# Antibody Fv mutations against a Bacteroidales winged helix-turn-helix regulator

The target was a winged helix-turn-helix transcriptional regulator from Bacteroidales.

Target sequence: MKQNEKMVELDIDTLGHYLDRALNVLIKRLNSVFKERGIDLQHAQFIILKVLYCRDGLSQRELAFQLGKDPAAVCRAVKYLENKGYVEQRPVNGTTNHVFLTERAKEIRPDIDGIADEITSLGLNGLDDEQIKNGIIFLTHIYHSAKP

Starting Fv, numbered sequentially along each chain: VH: DVQLQESGPSLVKPSQTLSLTCSVTGDSISVVGVSWIRKFPGNRLEYMGYVWTDGTAFYNPSLKSRISITRDTSKNQYYLDLNSVTTEDTATYYCANRTLAYWGQGTLVTVSA VL: DIVLTQSPATLSVTPGNSVSLSCRASQSVGDSLHWYQQKSHESPRLLIKYATSLESGIPSRFSGSGSGTDFTLSINSVETEDFGMYFCQQSKRRPYTFGGGTKLEIK

This is the structural model for those sequences.
Amino acid sequence: MKQNEKMVELDIDTLGHYLDRALNVLIKRLNSVFKERGIDLQHAQFIILKVLYCRDGLSQRELAFQLGKDPAAVCRAVKYLENKGYVEQRPVNGTTNHVFLTERAKEIRPDIDGIADEITSLGLNGLDDEQIKNGIIFLTHIYHSAKP
Amino acid sequence: DVQLQESGPSLVKPSQTLSLTCSVTGDSISVVGVSWIRKFPGNRLEYMGYVWTDGTAFYNPSLKSRISITRDTSKNQYYLDLNSVTTEDTATYYCANRTLAYWGQGTLVTVSA
Amino acid sequence: DIVLTQSPATLSVTPGNSVSLSCRASQSVGDSLHWYQQKSHESPRLLIKYATSLESGIPSRFSGSGSGTDFTLSINSVETEDFGMYFCQQSKRRPYTFGGGTKLEIK
């Protein structure tokens, strides 16, 4: 035993703590899997791609809205994706730039979705369909109630 | 371009283990894993499972006690083992990349006494 | 397991005419539904990924539509090389599953 020092798990009983810990372990697993499989993405870019797979050609403002994210964080993630060739930005109606998936992003989508499914299955292991449905309702309610 | 090719026996006796190899050539750097699929007589397709290049695998629950999918990354080869076969395992076996965009030519495996 | 039901089982068509093939999922798969063609003695060939996205190298006469549970593969002006089997496949939930297929044959 390493010098009798042990990390003590604190019993912090707040909703924010439960949500933060659950999200952080999922992010850590996702990033680890990306690294192990040689995929040059992290959670910050993954969530942008997931939204664009549902609806391509969104502005950065629309992406920030859909994700509940700070516009600066979205801007950094979009720049990373653009530098890696996953997205390109083009004006729509000659004004605001919108973010579009490249062929590279479309080609990797099945692997992104497969990894997402793997991480989700790990996190939901042992739960039945009703528990999962109620959990999603719970999280969705929080998002809509707390959104400015 | 990526090429996948199945190899192995075309005839296996009941109760034996069916062992197939998928060899990946060409632009293999874009392949992050391999899937195995089989097509039964009568045109029914069954997804058997996959393995990622890091060795993480998924198996169809219908086969989980009998199936193993592995790989040797130094050879760019992926392996299917199906234990305790019966005549109902007679099918054409395909390997594909994990995303099912690139398929091998398939190999017919007949299980009979 | 998510069951994919394809209809019709067989579709007879005169070359030059247009057809639509149906795939219905037993529960929502979002847009995670893909279409394959398989001709006699050939491997399956990916035509449409994610319900509507045409795979590179596939003729533009092929198109896909739908989301959730109801999906359609359309072939405008069928050509003689289009005859064969067509399968849908879902990648929303493991195990991934295939439809029973639609045979497209010459009338």
């Amino acid at each position: 035993m390493k010098q009798n020092e042990k990390m003590v798990e604190l019993d912090i009983d707040t909703l924010g703590h439960y949500l933060d810990r659950a999200l952080n372990v999922l992010i850590k697993r996702l990033n680890s899997v990306f690294k192990e499989r040689g995929i040059d993405l992290q959670h910050a870019q993954f969530i942008i791609l997931k939204v664009l797979y549902c609806r391509d050609g969104l502005s950065q403002r629309e992406l920030a809205f859909q994700l509940g994210k700070d516009p600066a964080a979205v801007c950094r993630a979009v720049k990373y994706l653009e530098n890696k060739g996953y997205v390109e930005q083009r004006p729509v109606n000659g004004t605001t730039n919108h973010v579009f998936l490249t062929e590279r992003a479309k080609e990797i989508r099945p692997d992104i979705d497969g990894i997402a499914d793997e991480i989700t299955s790990l996190g939901l292991n042992g739960l039945d369909d009703e528990q999962i449905k109620n959990g999603i309702i719970f999280l969705t309610h929080i998002y809509h109630s707390a959104k400015p | 371009d990526v090429q996948l090719q199945e190899s192995g026996p075309s005839l296996v006796k009941p109760s034996q283990t069916l062992s197939l190899t998928c060899s990946v050539t060409g632009d293999s750097i874009s392949v992050v894993g391999v899937s195995w699929i089989r097509k039964f007589p009568g045109n029914r397709l069954e997804y058997m499972g996959y393995v990622w290049t890091d060795g993480t695998a998924f198996y169809n629950p219908s086969l989980k006690s009998r199936i193993s999918i592995t790989r040797d990354t130094s050879k760019n080869q992926y392996y299917l083992d199906l234990n305790s076969v019966t005549t109902e395992d007679t099918a054409t076996y395909y390997c594909a990349n994990r995303t099912l965009a690139y398929w091998g030519q398939g190999t017919l495996v007949t299980v009979s006494a | 397991d998510i069951v994919l039901t394809q209809s019709p089982a067989t579709l007879s068509v005169t070359p030059g005419n247009s057809v639509s093939l149906s795939c219905r999922a037993s529960q929502s798969v979002g847009d995670s539904l893909h279409w394959y063609q398989q001709k006699s003695h050939e491997s399956p060939r990916l035509l449409i990924k994610y319900a509507t996205s045409l795979e590179s190298g596939i003729p533009s006469r092929f198109s896909g539509s739908g989301s959730g549970t109801d999906f359609t593969l359309s072939i405008n002006s069928v050509e003689t090389e289009d005859f064969g089997m067509y399968f849908c496949q879902q990648s929303k939930r493991r195990p991934y599953t295939f439809g029973g297929g639609t045979k497209l044959e010459i009338k």

No experiments stand behind these structures or binding outcomes; all are computed predictions.

## Candidate 1: heavy Val32Leu

Heavy Val32, in CDR-H1, only grazed target Arg37 and Asp111. Upon its mutation to leucine, the complex was predicted to form far more readily, and this candidate became the template.

Leu32 packed against target Ile39 and Asp111, while target Glu118 gained a hydrogen bond from heavy Tyr50 and packing from heavy Trp52. The longer hydrophobic side chain probably filled space that valine could not reach and helped seat CDR-H2.

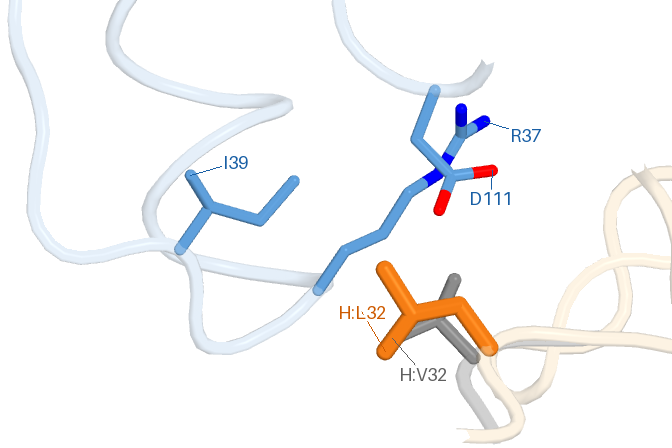
Heavy Val32Leu, with the old side chain in gray, the new one in orange, and target Arg37, Ile39 and Asp111 in blue. Throughout, dashed lines are the polar contacts of just the one model drawn; the text follows the consensus of the predictions, so the two can differ.

## Candidate 2: heavy Asp54Ser

Heavy Asp54, in CDR-H2, lay against target Arg37 and formed a salt bridge with it, but also sat near the like charge of target Glu36. With serine, predicted affinity went sharply down.

The Fv could no longer be placed reliably on the target. Losing the salt bridge probably cost much more than relieving the repulsion gained.

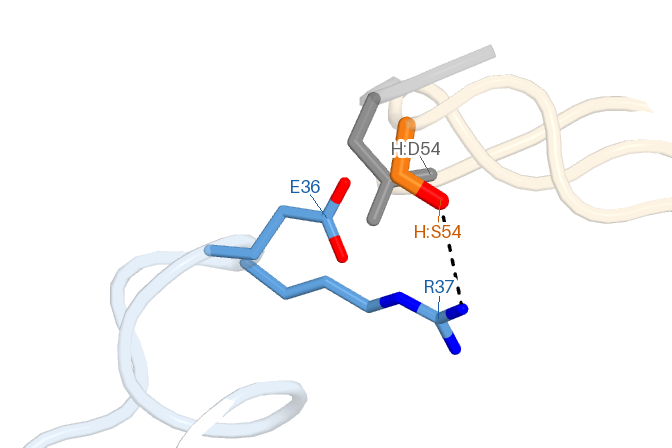
Heavy Asp54Ser beside target Glu36 and Arg37.

## Candidate 3: light Arg94Phe

Light Arg94, in CDR-L3, made a salt bridge with target Asp117 and a hydrogen bond to target Ser121. The complex bearing phenylalanine was predicted to be looser than the template's.

Phe94 found no lasting contact, and target Glu118 lost its hydrogen bond from heavy Tyr50 and its packing with heavy Trp52. Arginine's polar contacts, which a phenyl ring cannot replace, may have steadied this end of the interface.

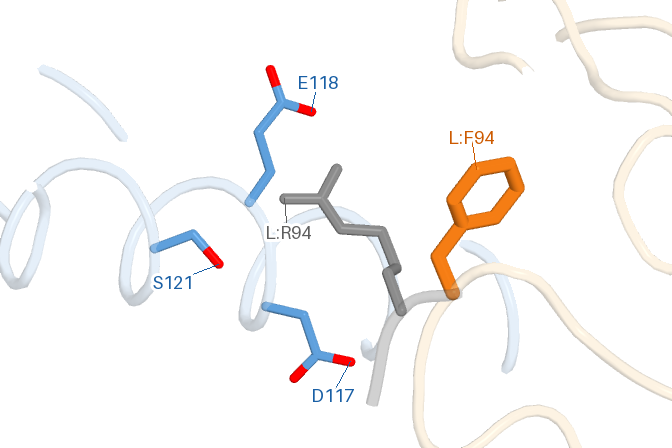
Light Arg94Phe with target Asp117, Glu118 and Ser121.

## Candidate 4: heavy Asp54Glu

This mutation lengthened heavy Asp54, the partner of target Arg37, by one methylene while keeping its charge. The variant's computed affinity decreased greatly relative to the template.

Glu54 retained the packing and salt bridge with target Arg37 and was no longer close to target Glu36, but the binding pose shifted. Accommodating the longer acid probably pushed the Fv into a poorer overall fit.

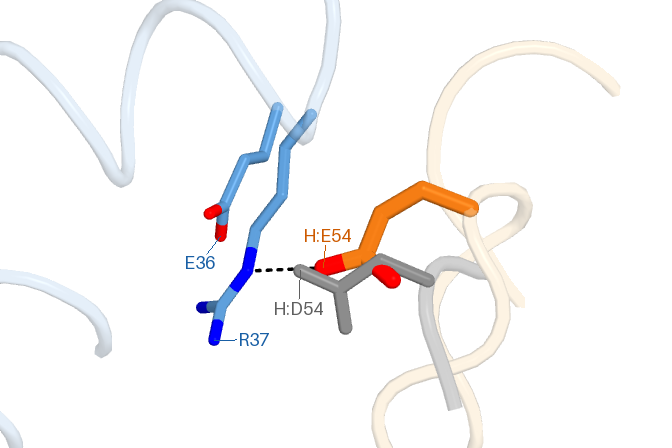
Heavy Asp54Glu near target Glu36 and Arg37.

## Candidate 5: heavy Arg98Thr

Heavy Arg98, in CDR-H3, hydrogen-bonded to the backbone of target Pro110 and formed a salt bridge with target Asp111. The takeaway for threonine was that predicted binding deteriorated severely.

No dependable pose emerged. Short and neutral, threonine presumably could neither reach the backbone carbonyl nor complement the acid next to it.

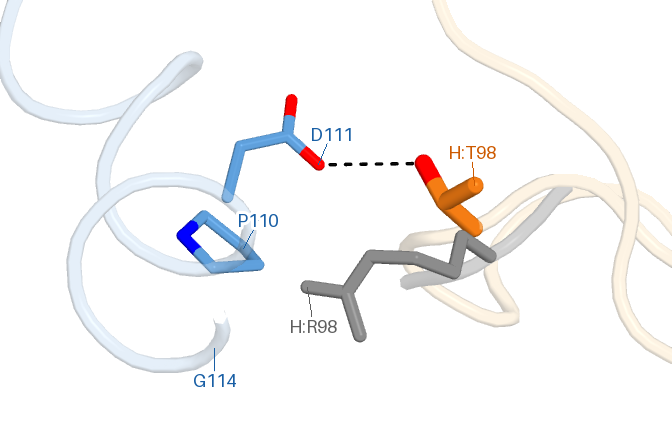
Heavy Arg98Thr with target Pro110, Asp111 and Gly114.

## Candidate 6: heavy Trp52His

Heavy Trp52, in CDR-H2, rested against target Arg37, Asp111, Ile115 and Glu118, and hydrogen-bonded to that glutamate. Upon mutation to histidine, the complex was expected to form much less readily.

The Fv's position became uncertain. Histidine can still donate a hydrogen bond, but its small polar ring probably covered too little of the surface that the indole had spanned.

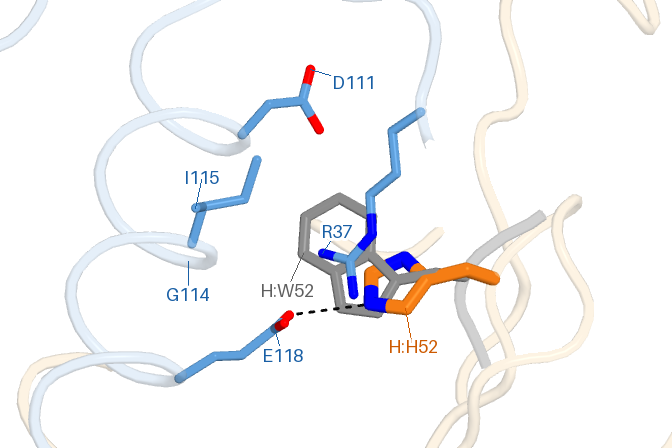
Heavy Trp52His among target Arg37, Asp111, Gly114, Ile115 and Glu118.

## Candidate 7: heavy Tyr50Ile

Heavy Tyr50, also in CDR-H2, donated a hydrogen bond to target Glu118. Isoleucine sent the predicted affinity steeply down.

The modelled complex had no well-defined arrangement. Isoleucine lacks the hydroxyl, and losing the ring may also have disturbed nearby heavy Trp52; this mutation could not separate the two effects.

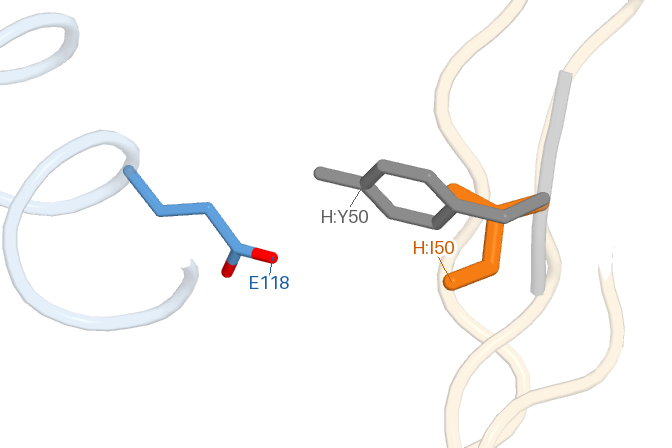
Heavy Tyr50Ile, overlaid on the template's pose, with target Glu118.

## Candidate 8: heavy Trp52Tyr

Tyrosine, another aromatic hydrogen-bond donor, replaced the heavy Trp52 indole that touched target Arg37, Asp111, Ile115 and Glu118. The resulting complex was modelled as far looser than the template's.

Its geometry was too uncertain to assign contacts. A phenol is narrower than an indole and holds its donor elsewhere, which likely made it a poor match for this surface.

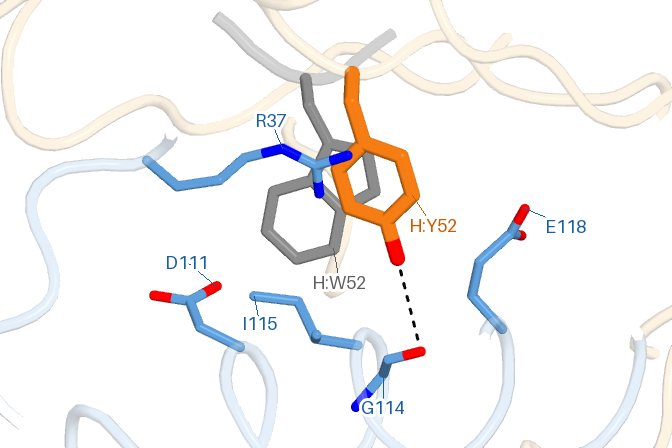
Heavy Trp52Tyr with target Arg37, Asp111, Gly114, Ile115 and Glu118.

## Candidate 9: light Tyr50Glu

Light Tyr50, in CDR-L2, leaned on target Arg109 and Pro110 and hydrogen-bonded to target Asp113. For the glutamate variant, predicted affinity fell far below that of the template.

The Fv adopted no convincing pose. Glutamate could in principle pair with the arginine, but it probably sacrificed the ring's packing and brought negative charge near target Asp113.

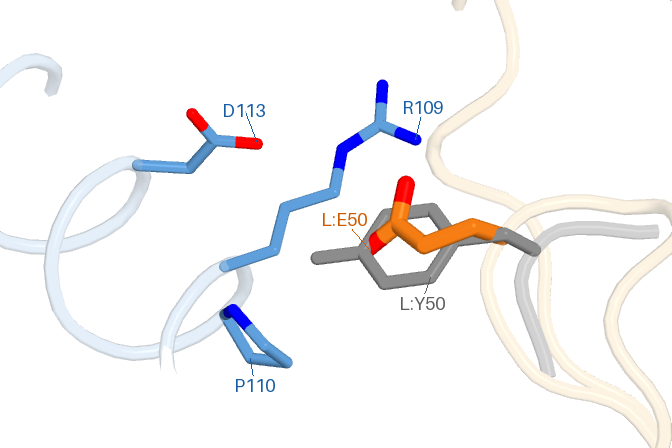
Light Tyr50Glu beside target Arg109, Pro110 and Asp113.

## Candidate 10: heavy Trp52Phe

Phenylalanine offered a purely hydrophobic ring where heavy Trp52 had covered target Arg37, Asp111 and Ile115 and bonded to target Glu118. The upshot was a large deterioration in predicted binding.

Again, no trustworthy placement was found. Histidine, tyrosine and phenylalanine had all fared badly, suggesting that aromaticity was not enough without the indole's size and shape.

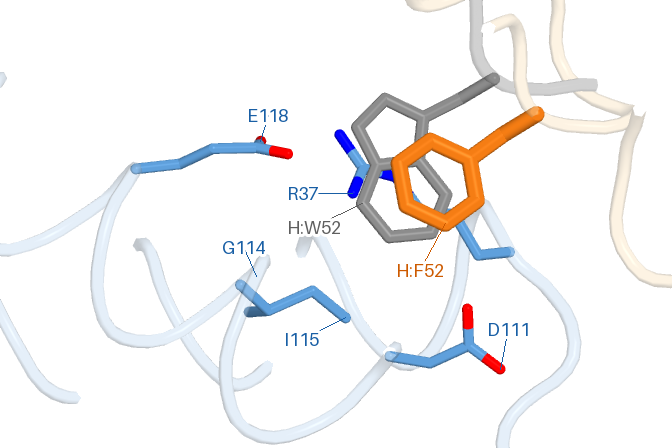
Heavy Trp52Phe alongside target Arg37, Asp111, Gly114, Ile115 and Glu118.

## Candidate 11: heavy Thr99Gly

Heavy Thr99, in CDR-H3, sat against target Pro110. Upon its mutation to glycine, the complex was predicted to form more readily, and Gly99 joined heavy Leu32 in the template.

Gly99 only brushed target Pro110, and light Arg94 lost its salt bridge with target Asp117, but heavy Trp52 gained packing against target Gly114. The contacts alone did not clearly explain the improvement. Removing a branched side chain may have relaxed the loop and let the tryptophan settle closer to the target helix.

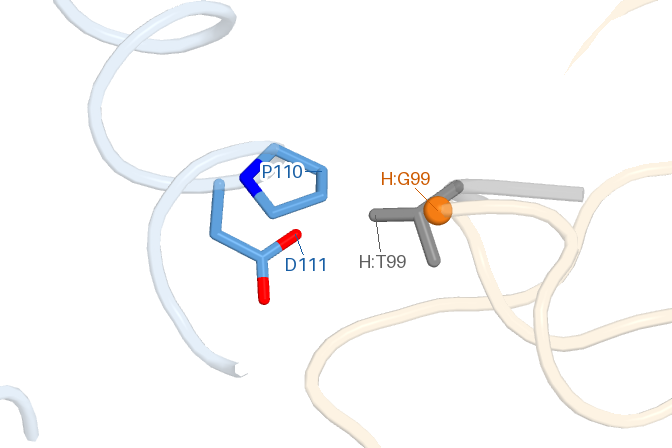
Heavy Thr99Gly with target Pro110 and Asp111.

## Candidate 12: light Asp31Glu

Light Asp31, in CDR-L1, formed a salt bridge with target Arg109. With glutamate there, the complex was expected to be looser than with the template.

Glu31 made only marginal contact with the arginine, and the bridge was gone. The extra methylene probably carried the carboxylate out of pairing position.

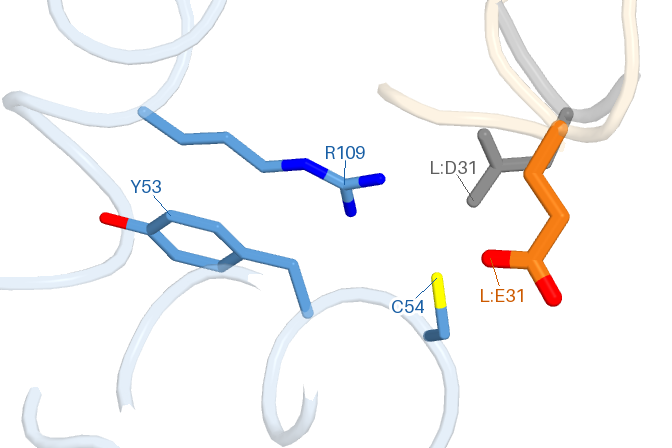
Light Asp31Glu near target Tyr53, Cys54 and Arg109.

## Candidate 13: heavy Asp54Lys

This mutation reversed the charge of heavy Asp54, which still lay against target Arg37 in a salt bridge. The variant's modelled affinity dropped sharply relative to the template.

No reliable binding mode appeared, probably because lysine removed the bridge and repelled the arginine. Together with serine and glutamate, this pointed to a need for both negative charge and short reach.

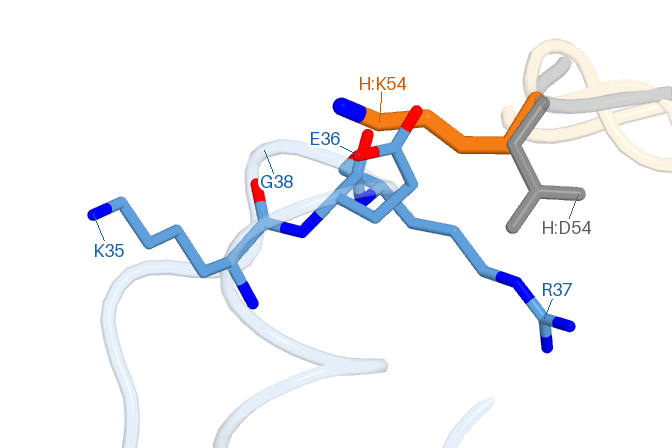
Heavy Asp54Lys, overlaid on the template's pose, with target Lys35, Glu36, Arg37 and Gly38.

## Candidate 14: light Tyr50Glu

Glutamate was tried again, now alongside heavy Gly99, where light Tyr50 still contacted target Arg109, Pro110 and Asp113. The verdict was a plain decline in predicted binding.

This time a pose was obtained, with Glu50 lying against target Arg109 and forming a salt bridge to it. The new ion pair apparently did not repay the lost packing on target Pro110 and hydrogen bond to target Asp113.

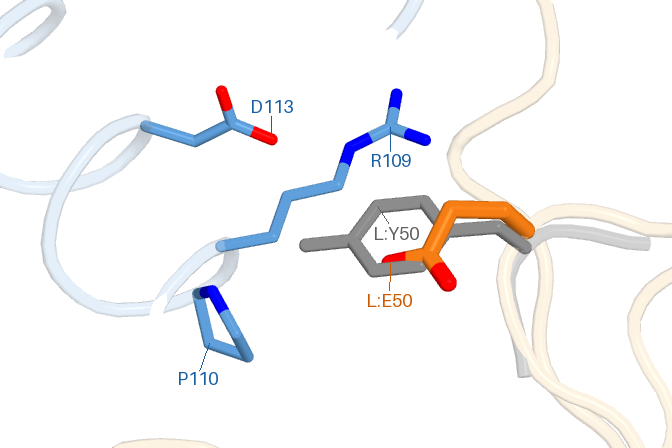
Light Tyr50Glu with target Arg109, Pro110 and Asp113.

## Candidate 15: light Tyr50Lys

Lysine put a positive charge where light Tyr50 had covered target Arg109 and Pro110 and bonded to target Asp113. Here the takeaway was that computed binding worsened greatly.

The Fv's placement was unresolved. With both an arginine and an aspartate nearby on the target, either charge probably met some repulsion, whereas neutral tyrosine could engage both residues.

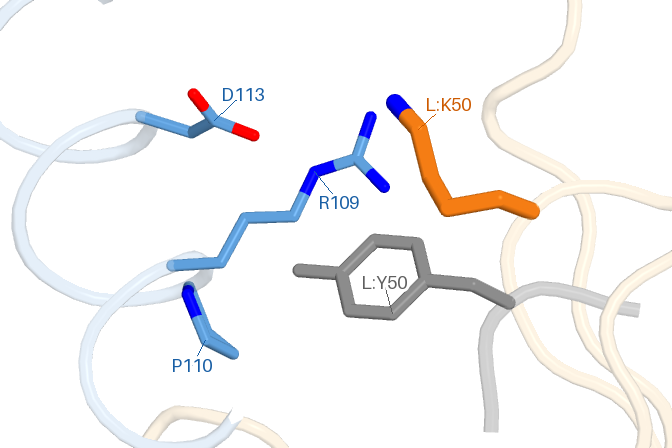
Light Tyr50Lys near target Arg109, Pro110 and Asp113.

## The final template

The best design was candidate 11, carrying heavy Val32Leu and heavy Thr99Gly. It was predicted to bind far better than the starting Fv, and its interface was modelled with confidence.

Final Fv: VH: DVQLQESGPSLVKPSQTLSLTCSVTGDSISVLGVSWIRKFPGNRLEYMGYVWTDGTAFYNPSLKSRISITRDTSKNQYYLDLNSVTTEDTATYYCANRGLAYWGQGTLVTVSA VL: DIVLTQSPATLSVTPGNSVSLSCRASQSVGDSLHWYQQKSHESPRLLIKYATSLESGIPSRFSGSGSGTDFTLSINSVETEDFGMYFCQQSKRRPYTFGGGTKLEIK

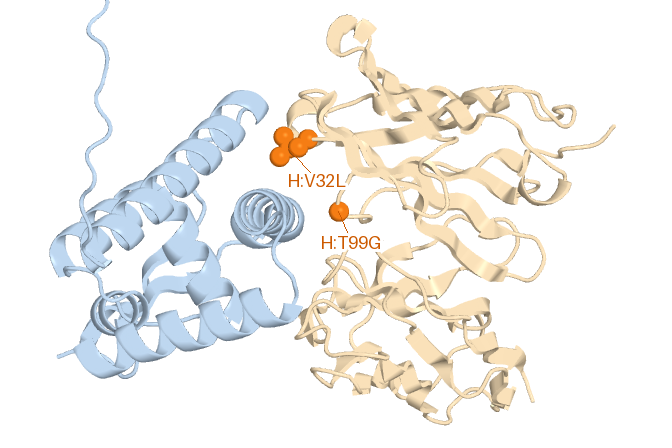
The whole final complex, with the target in pale blue, the Fv in pale orange and the mutations heavy Val32Leu and Thr99Gly as orange spheres.

## What this target wants from a binder

The predictions favored close packing along the target helix from Arg109 to Ile115, and around target Arg37 and Ile39. That meant a broad indole at heavy 52, leucine's hydrophobic reach at heavy 32, and a tyrosine at light 50 that could both pack and hydrogen-bond. Glycine was preferred to threonine at heavy 99, even though it touched the target less.

Charge pairs carried the rest: heavy Asp54 with target Arg37, light Asp31 with target Arg109, and heavy Arg98 with target Asp111, the arginine also bonding to the backbone of target Pro110. The predictions favored keeping heavy Tyr50 and light Arg94 too, although both were tested only on an earlier template and neither was among the main final contacts.

The changes to avoid, by these predictions, were smaller rings at heavy 52, either charge at light 50, a short neutral residue at heavy 98, and loss or reversal of the charge at heavy 54. Even lengthening heavy Asp54 or light Asp31 to glutamate was disfavored, suggesting that the target's arginines needed the matching charge at the matching distance.